User: The target is Large polyvalent protein associated domain-containing protein.

Target sequence: MERYTYEITFTRLDGQPDEIQQHTSEELARECFRLFDEPDSAEMYSKIEFSRHDWETGMDEILETMTF

Starting nanobody, numbered sequentially along its chain: EVQLLESGGGLVQAGDSLRLSCAASGRTLLVNVLGWFRQAPGKEREFVAAIATLTDDTYYADSVKGRFTISRDNAKNTVYLQMNSLKPEDTAIYYCAASLNLLIDEIPPEGNYNYWGQGTQVTVSS

This is the structural model for those sequences.
Amino acid sequence: MERYTYEITFTRLDGQPDEIQQHTSEELARECFRLFDEPDSAEMYSKIEFSRHDWETGMDEILETMTF
Amino acid sequence: EVQLLESGGGLVQAGDSLRLSCAASGRTLLVNVLGWFRQAPGKEREFVAAIATLTDDTYYADSVKGRFTISRDNAKNTVYLQMNSLKPEDTAIYYCAASLNLLIDEIPPEGNYNYWGQGTQVTVSS
Repeated sequence: MERYTYEITFTRLDGQPDEIQQHTSEELARECFRLFDEPDSAEMYSKIEFSRHDWETGMDEILETMTF
Repeated sequence: EVQLLESGGGLVQAGDSLRLSCAASGRTLLVNVLGWFRQAPGKEREFVAAIATLTDDTYYADSVKGRFTISRDNAKNTVYLQMNSLKPEDTAIYYCAASLNLLIDEIPPEGNYNYWGQGTQVTVSS
């Protein structure tokens, strides 16, 4: 079991539940997160948040956030 | 939302080839894995092949390795399953599926696929 997993959480403008991507690679998760740094994202989301979950401690850490 | 539409199924003879297509539309940037599953009558749905969209890494069930090839059109949100040397045992409804998760060195379990197509029938007669 990996100690860390990485999540990208998408807060939708239409009030539907958050969309969540899970990744096991920090580098690939960051690359994926940055693909959403474009104008179309502001039409769909109010926030996209990139975070790390530490399975040993149960704690989450926000690594990067985009706000629209 | 992501919509998936399969095509290319049909009736063929053992030893023939078919190419299945799956067109993805909607919020396709959310998709990290595109895959194929199949379900034969009276059996549980089983994994066939998958491709990771960020890395183009491919994964295959043992029963299809060497016969089936998954590929993706870089310019279009379309994934293909080239099926060669078809056997009657390959008869099934084939489903395209999309997952938001990218788990290194793992194929997402069936329950982790967020979006599914309607399926396309492949029938291989002996």

Advisor: Every structure and outcome here is a computed prediction, and none has been tested experimentally.

User: What happens with R27Y, L30N, L54W and N101H in the binder?

Advisor: This design ranks lower than the start, which remains the best design so far. Originally, binder R27 forms a salt bridge with target E19, and binder L30 rests against target F10 and F36. The mutant has no reliable pose. Losing both a charge pair and a hydrophobic contact could be responsible, but the four mutations cannot be separated.

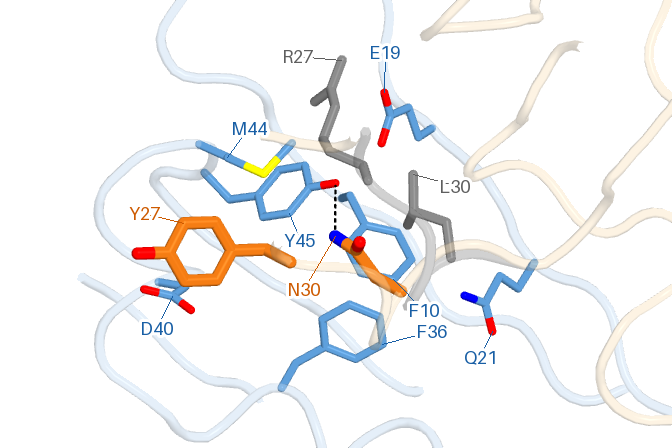
Binder L30N and R27Y, with old side chains gray and new ones orange, beside target F10, E19 and F36 in blue. Dashes in these pictures mark polar contacts in a single prediction; the text counts only contacts that most of the models share.

User: What about L30I with L100I?

Advisor: The pair is predicted to bind better, giving a new best design so far. Like the leucines they replace, binder I30 meets target F10 and F36 and makes a backbone hydrogen bond to target Q21, while binder I100 lies against Q21. Binder R27 also gains a hydrogen bond to target Y45. Isoleucine stays hydrophobic but branches nearer the backbone, which may refine the fit at either position.

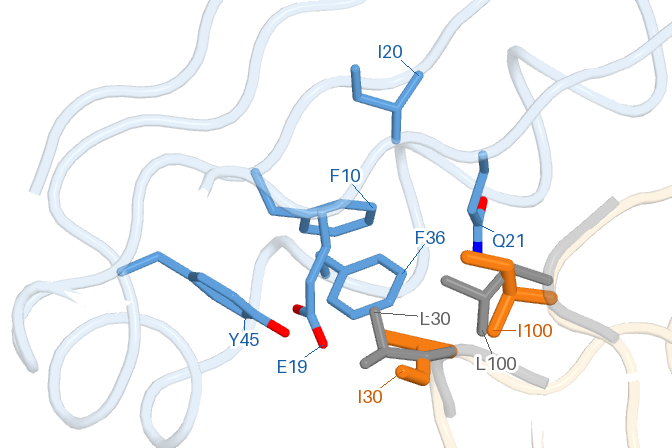
Binder L30I and L100I near target F10, Q21, F36 and Y45.

User: How do I30W and T55L fare?

Advisor: They rank far lower, with no dependable pose, and are dropped. Binder I30 sits against target F10 and F36, and binder T55 against target L28. Tryptophan may be too bulky for that aromatic patch, though T55L could also contribute.

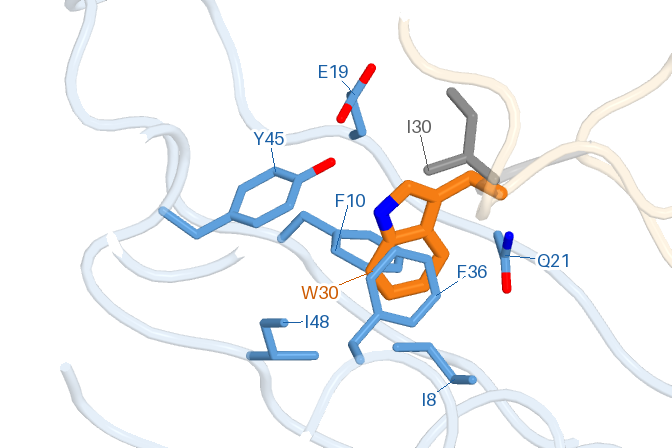
Binder I30W, laid onto the earlier pose, with target F10, Q21 and F36.

User: And N32S with L102F?

Advisor: The calculation strongly disfavors them. Binder N32 hydrogen-bonds to target Q21, while binder L102 touches target L28 and pairs its backbone with target Q22 and T24. The mutant cannot be placed with confidence. Serine may be too short for the first bond, or a rigid ring may disturb the backbone pairing.

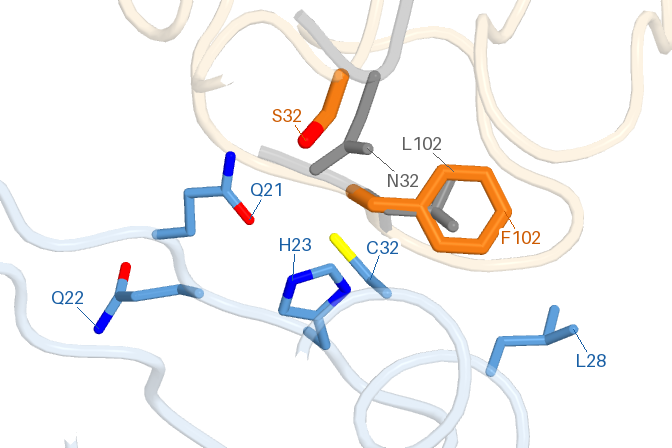
Binder L102F and N32S beside target Q21, Q22 and L28.

User: What do L29F, I30Q, L102Y and L103F do together?

Advisor: They are expected to hurt considerably. Beforehand, binder L29 and I30 cover target L35, F36 and F10, and binder L102 and L103 meet target L28 and T24. No clear pose remains. Three larger rings and a polar glutamine plausibly spoil the packing of both binder loops, CDR1 and CDR3.

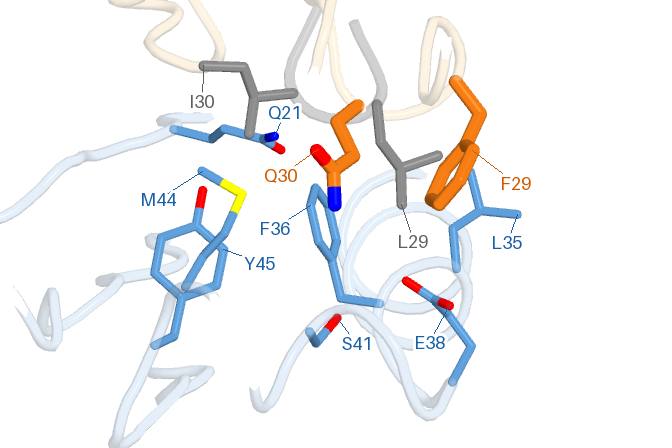
Binder I30Q and L29F with target Q21, L35 and F36.

User: What if I100T and L102T are combined?

Advisor: Predicted binding is much worse. Binder I100 leans on target Q21 and binder L102 on target L28, whereas the double threonine has no settled position. Threonine is smaller and more polar, so it may cover these surfaces poorly.

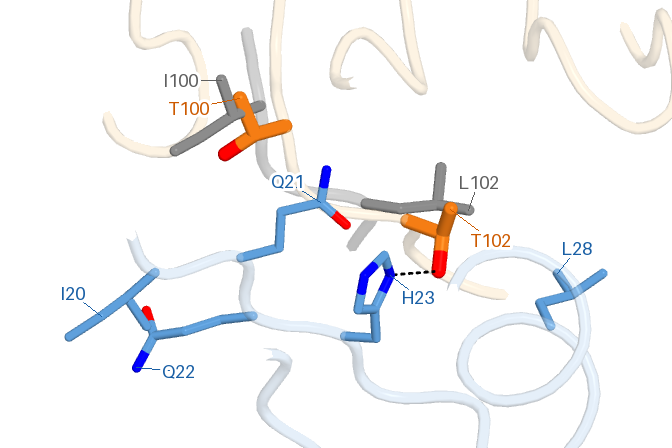
Binder L102T and I100T near target Q21, Q22 and L28.

User: How does N32V with Y115K compare?

Advisor: It ranks far below the best design so far, and its pose is uncertain. Valine lacks the amide with which binder N32 can hydrogen-bond to target Q21. Binder Y115 only grazes target E19, so I suspect N32V more, without being able to exclude the lysine.

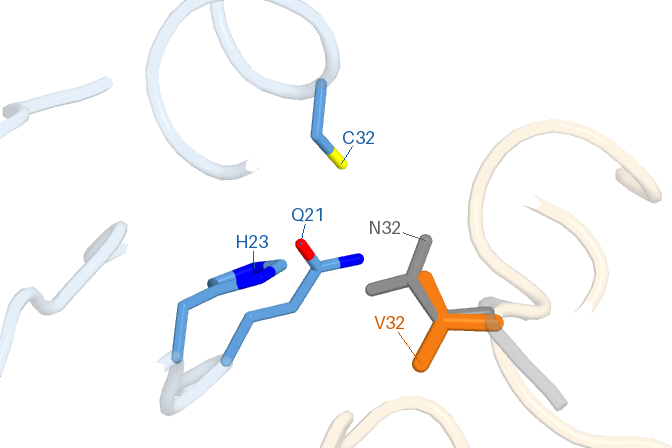
Binder N32V beside target Q21, H23 and C32.

User: And L29Y with I100L?

Advisor: This design is strongly disfavored by the calculation. Binder L29 lies against target L35 and F36, and binder I100 against target Q21, but the mutant yields no trustworthy contacts. The starting binder accommodates L100, which suggests that the larger, hydroxyl-bearing tyrosine is the greater problem.

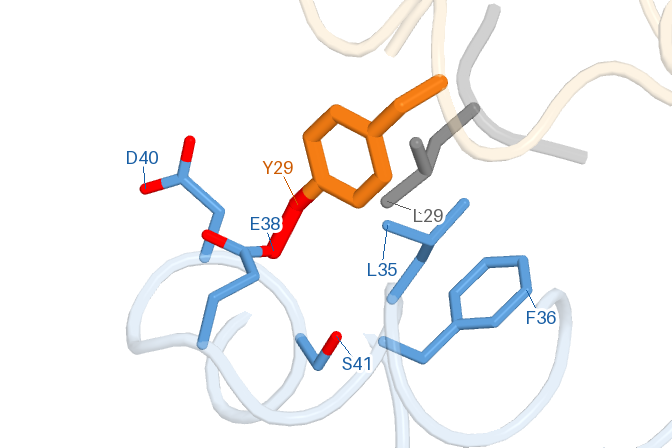
Binder L29Y with target L35, F36 and E38.

User: What comes of L29F and T55N?

Advisor: They are predicted to bind much worse, with no convincing pose. Binder L29 again becomes a ring, which may fit poorly against target L35 and F36 even without a hydroxyl. Binder T55 also loses a methyl group that may help it cover target L28.

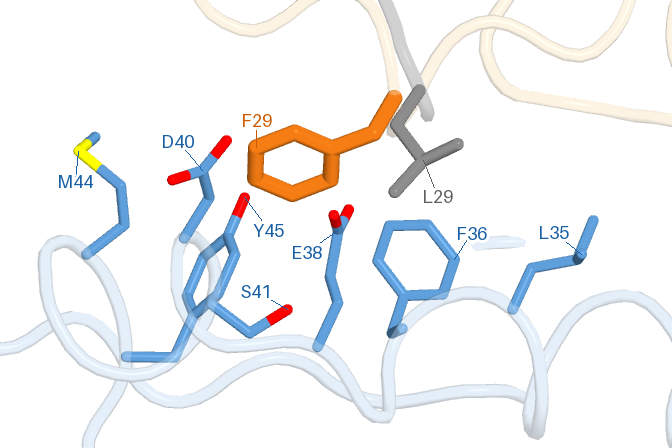
Binder L29F near target L35, F36 and M44.

User: What about I30L with I100F?

Advisor: The design ranks far lower. Binder I30 contacts target F10 and F36, and binder I100 contacts target Q21, but no reliable arrangement survives the mutations. Since I30L restores the original residue, this sequence differs from the start only at position 100. That points to phenylalanine, perhaps too large beside target Q21.

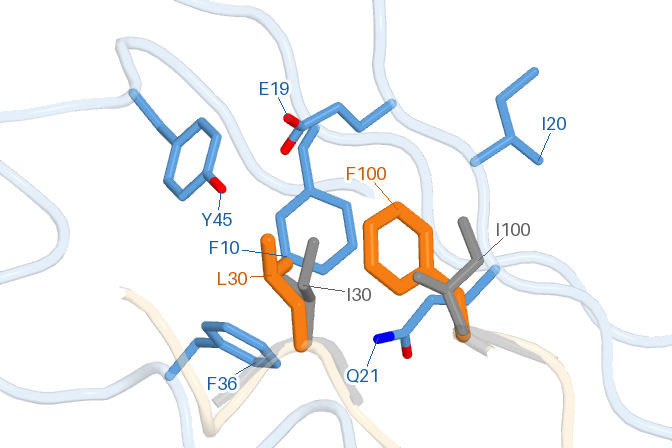
Binder I30L and I100F with target F10, I20, Q21 and F36.

User: How do P109S and Y115D fare?

Advisor: They rank higher, and both enter the best design so far. Binder position 109 has no stable target contact before or after, and binder D115 loses the tyrosine's faint touch on target E19. Elsewhere, binder R27 shifts its packing from target M44 to R12, and binder L103 from target T24 to H23. These contacts do not clearly explain the gain, which may be indirect.

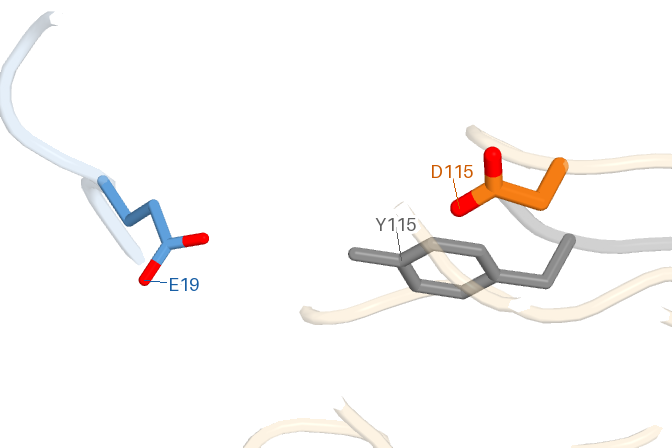
Binder Y115D with target E19.

User: What is the result of R27G, L29I, L102N and L103F?

Advisor: The set is expected to hurt greatly, and no pose is well defined. Glycine removes the binder side chain that pairs with target E19 and hydrogen-bonds to target Y45. Asparagine puts a polar group where binder L102 covers target H23 and L28. Either loss could matter, as could the other two mutations.

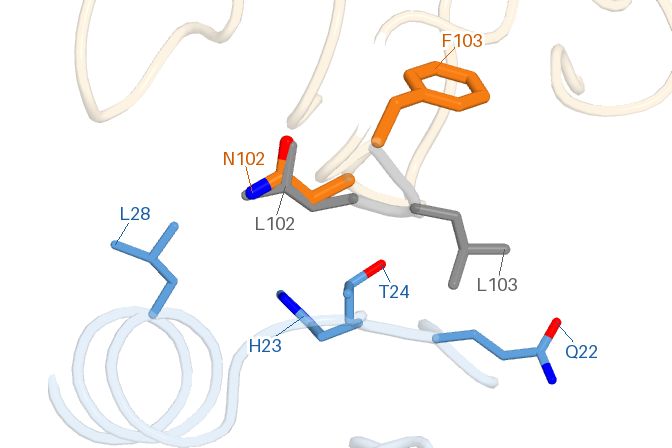
Binder L102N and L103F, overlaid on the earlier pose, with target Q22, H23 and L28.

User: And R27Y, I30D, L102D and L103H?

Advisor: Binding is predicted to be far worse. Tyrosine cannot replace the salt bridge from binder R27 to target E19, and aspartates replace hydrophobic residues facing target F10, F36 and L28. Burying a charge without a partner is costly, which may explain why the mutant finds no convincing placement.

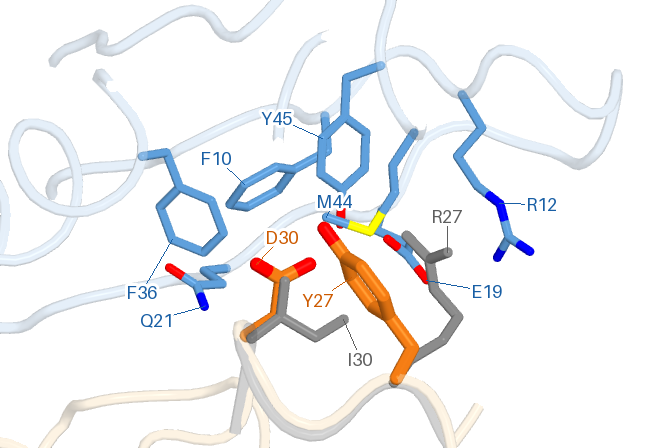
Binder I30D and R27Y, set onto the earlier pose, with target F10, E19, F36 and Y45.

User: What happens with N101H and L102A?

Advisor: These rank much lower and leave the pose unresolved. Binder N101 hydrogen-bonds to the backbone of target Q22, next to the backbone pairing made by binder L102. Alanine could still pair that way but would cover less of target H23 and L28, and histidine may not reproduce asparagine's bonding geometry.

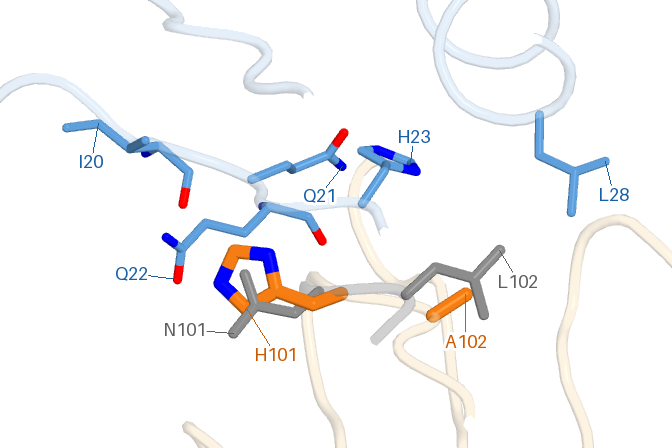
Binder L102A and N101H, laid onto the earlier pose, near target Q22, H23 and L28.

User: How about L29D with I30D?

Advisor: The calculation disfavors them heavily. Binder L29 and I30 both touch target F36, and I30 also reaches target F10 and E19. The mutant has no dependable pose, plausibly because two negative charges suit neither the aromatic patch nor the nearby glutamate.

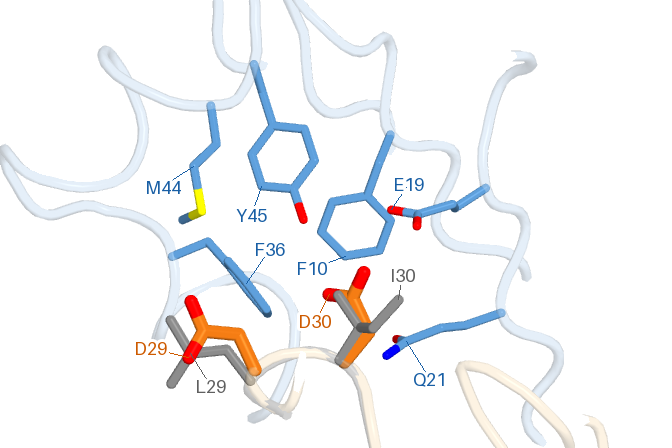
Binder I30D and L29D, overlaid on the earlier pose, with target F10, E19 and F36.

User: What do I30L, A52V, I104P and D115Y give?

Advisor: This combination is favored by the calculation and becomes the best design so far. Binder L30 keeps the contacts with target F10, F36 and Q21, but no longer presses on target E19. Binder I104 makes a backbone hydrogen bond to target T24, whereas proline, which lacks a backbone NH, only brushes it. Binder positions 52 and 115 have no consistent target contact before or after, and binder R27 stops packing against target R12. Proline might stiffen CDR3 enough to offset the lost bond, but no single mutation can take the credit.

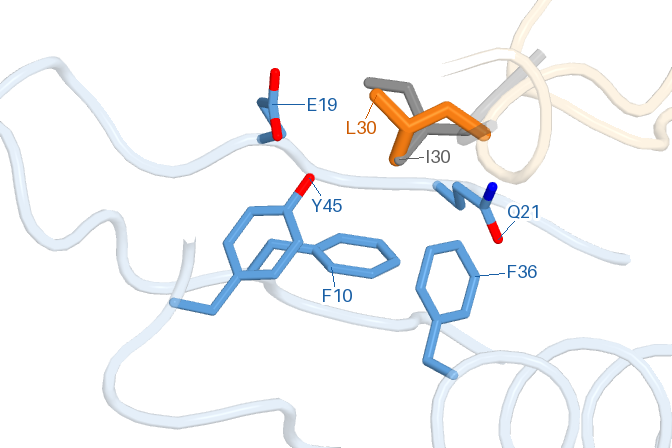
Binder I30L beside target F10, E19, Q21 and F36.

User: And L29N with L54H?

Advisor: They are predicted to bind much worse and are not kept. Binder L29 covers target F36, while binder L54 now rests on E31 and C32 in the target's helix. The mutant's placement is uncertain, and more polar side chains may weaken the packing at either spot.

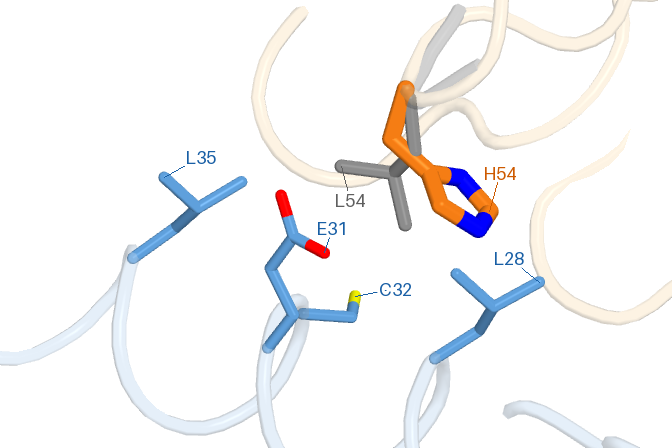
Binder L54H, set onto the earlier pose, with target L28, E31, C32 and L35.

User: What about L30D and P104W?

Advisor: This design ranks far lower, without a reliable pose. Aspartate again puts charge where binder L30 meets target F10 and F36, a likely penalty. Tryptophan also adds bulk where binder P104 just skims target T24, and it releases proline's backbone constraint.

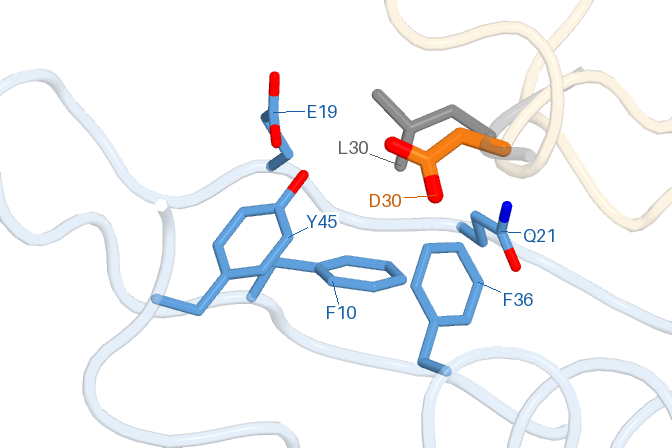
Binder L30D, laid onto the earlier pose, near target F10, E19 and F36.

User: How does T55W with N101H fare?

Advisor: The pair is expected to hurt substantially and is discarded. Binder T55 touches target L28, and binder N101 bonds to the backbone of target Q22, but the mutant cannot be positioned confidently. Rings may crowd either site. Every design containing N101H ranks lower, though it never appears alone.

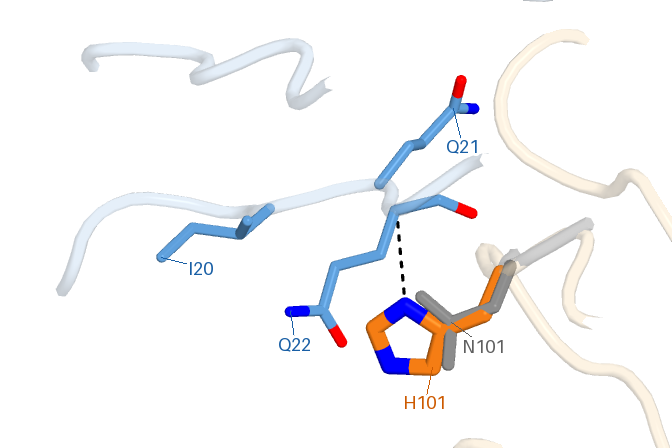
Binder N101H with target I20, Q21 and Q22.

User: Which design is best overall?

Advisor: It is the one carrying A52V, L100I, I104P and P109S, with binder positions 30 and 115 back at their starting residues. It ranks far higher than the start, and its interface is predicted with moderate confidence.

Its sequence: EVQLLESGGGLVQAGDSLRLSCAASGRTLLVNVLGWFRQAPGKEREFVAAIVTLTDDTYYADSVKGRFTISRDNAKNTVYLQMNSLKPEDTAIYYCAASINLLPDEIPSEGNYNYWGQGTQVTVSS

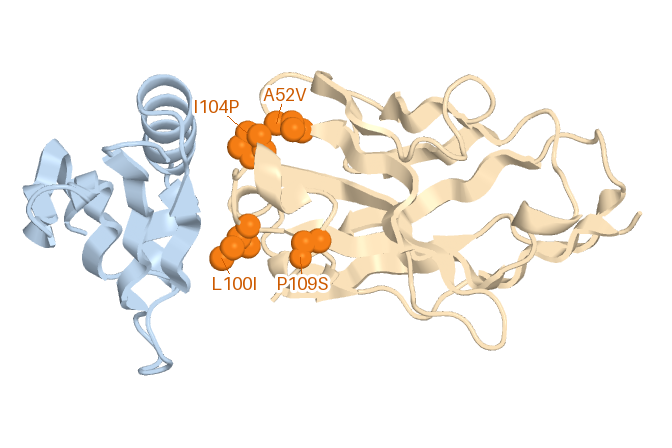
The whole final complex, with the target pale blue, the binder pale orange and side chains that differ from the start as orange spheres.

User: What does this target want from a binder?

Advisor: The predictions favor medium-sized aliphatic side chains alongside a few specific polar contacts. In the binder's CDR1, that means leucine at 29 and leucine or isoleucine at 30, covering the patch formed by target F10 and F36. They also favor keeping binder R27 for target E19 and Y45, and probably binder N32, which bonds to target Q21 in an earlier design. In CDR2, binder L54 and T55 lie along the target helix at L28, E31 and C32.

In CDR3, the preferred binder has I100 against target Q21, N101 bonded to the backbone of target Q22, and L103 against target Q22 and H23. Binder L102 both pairs its backbone with target Q22 and T24 and covers target H23 and L28.

The calculation disfavors designs that put aromatic, polar or acidic side chains at binder positions 29, 30 and 102, or phenylalanine at 100. The predicted gains come with conservative swaps in the core and mutations at or beyond its edge. Because the mutations come in groups, these preferences at individual positions remain inferences.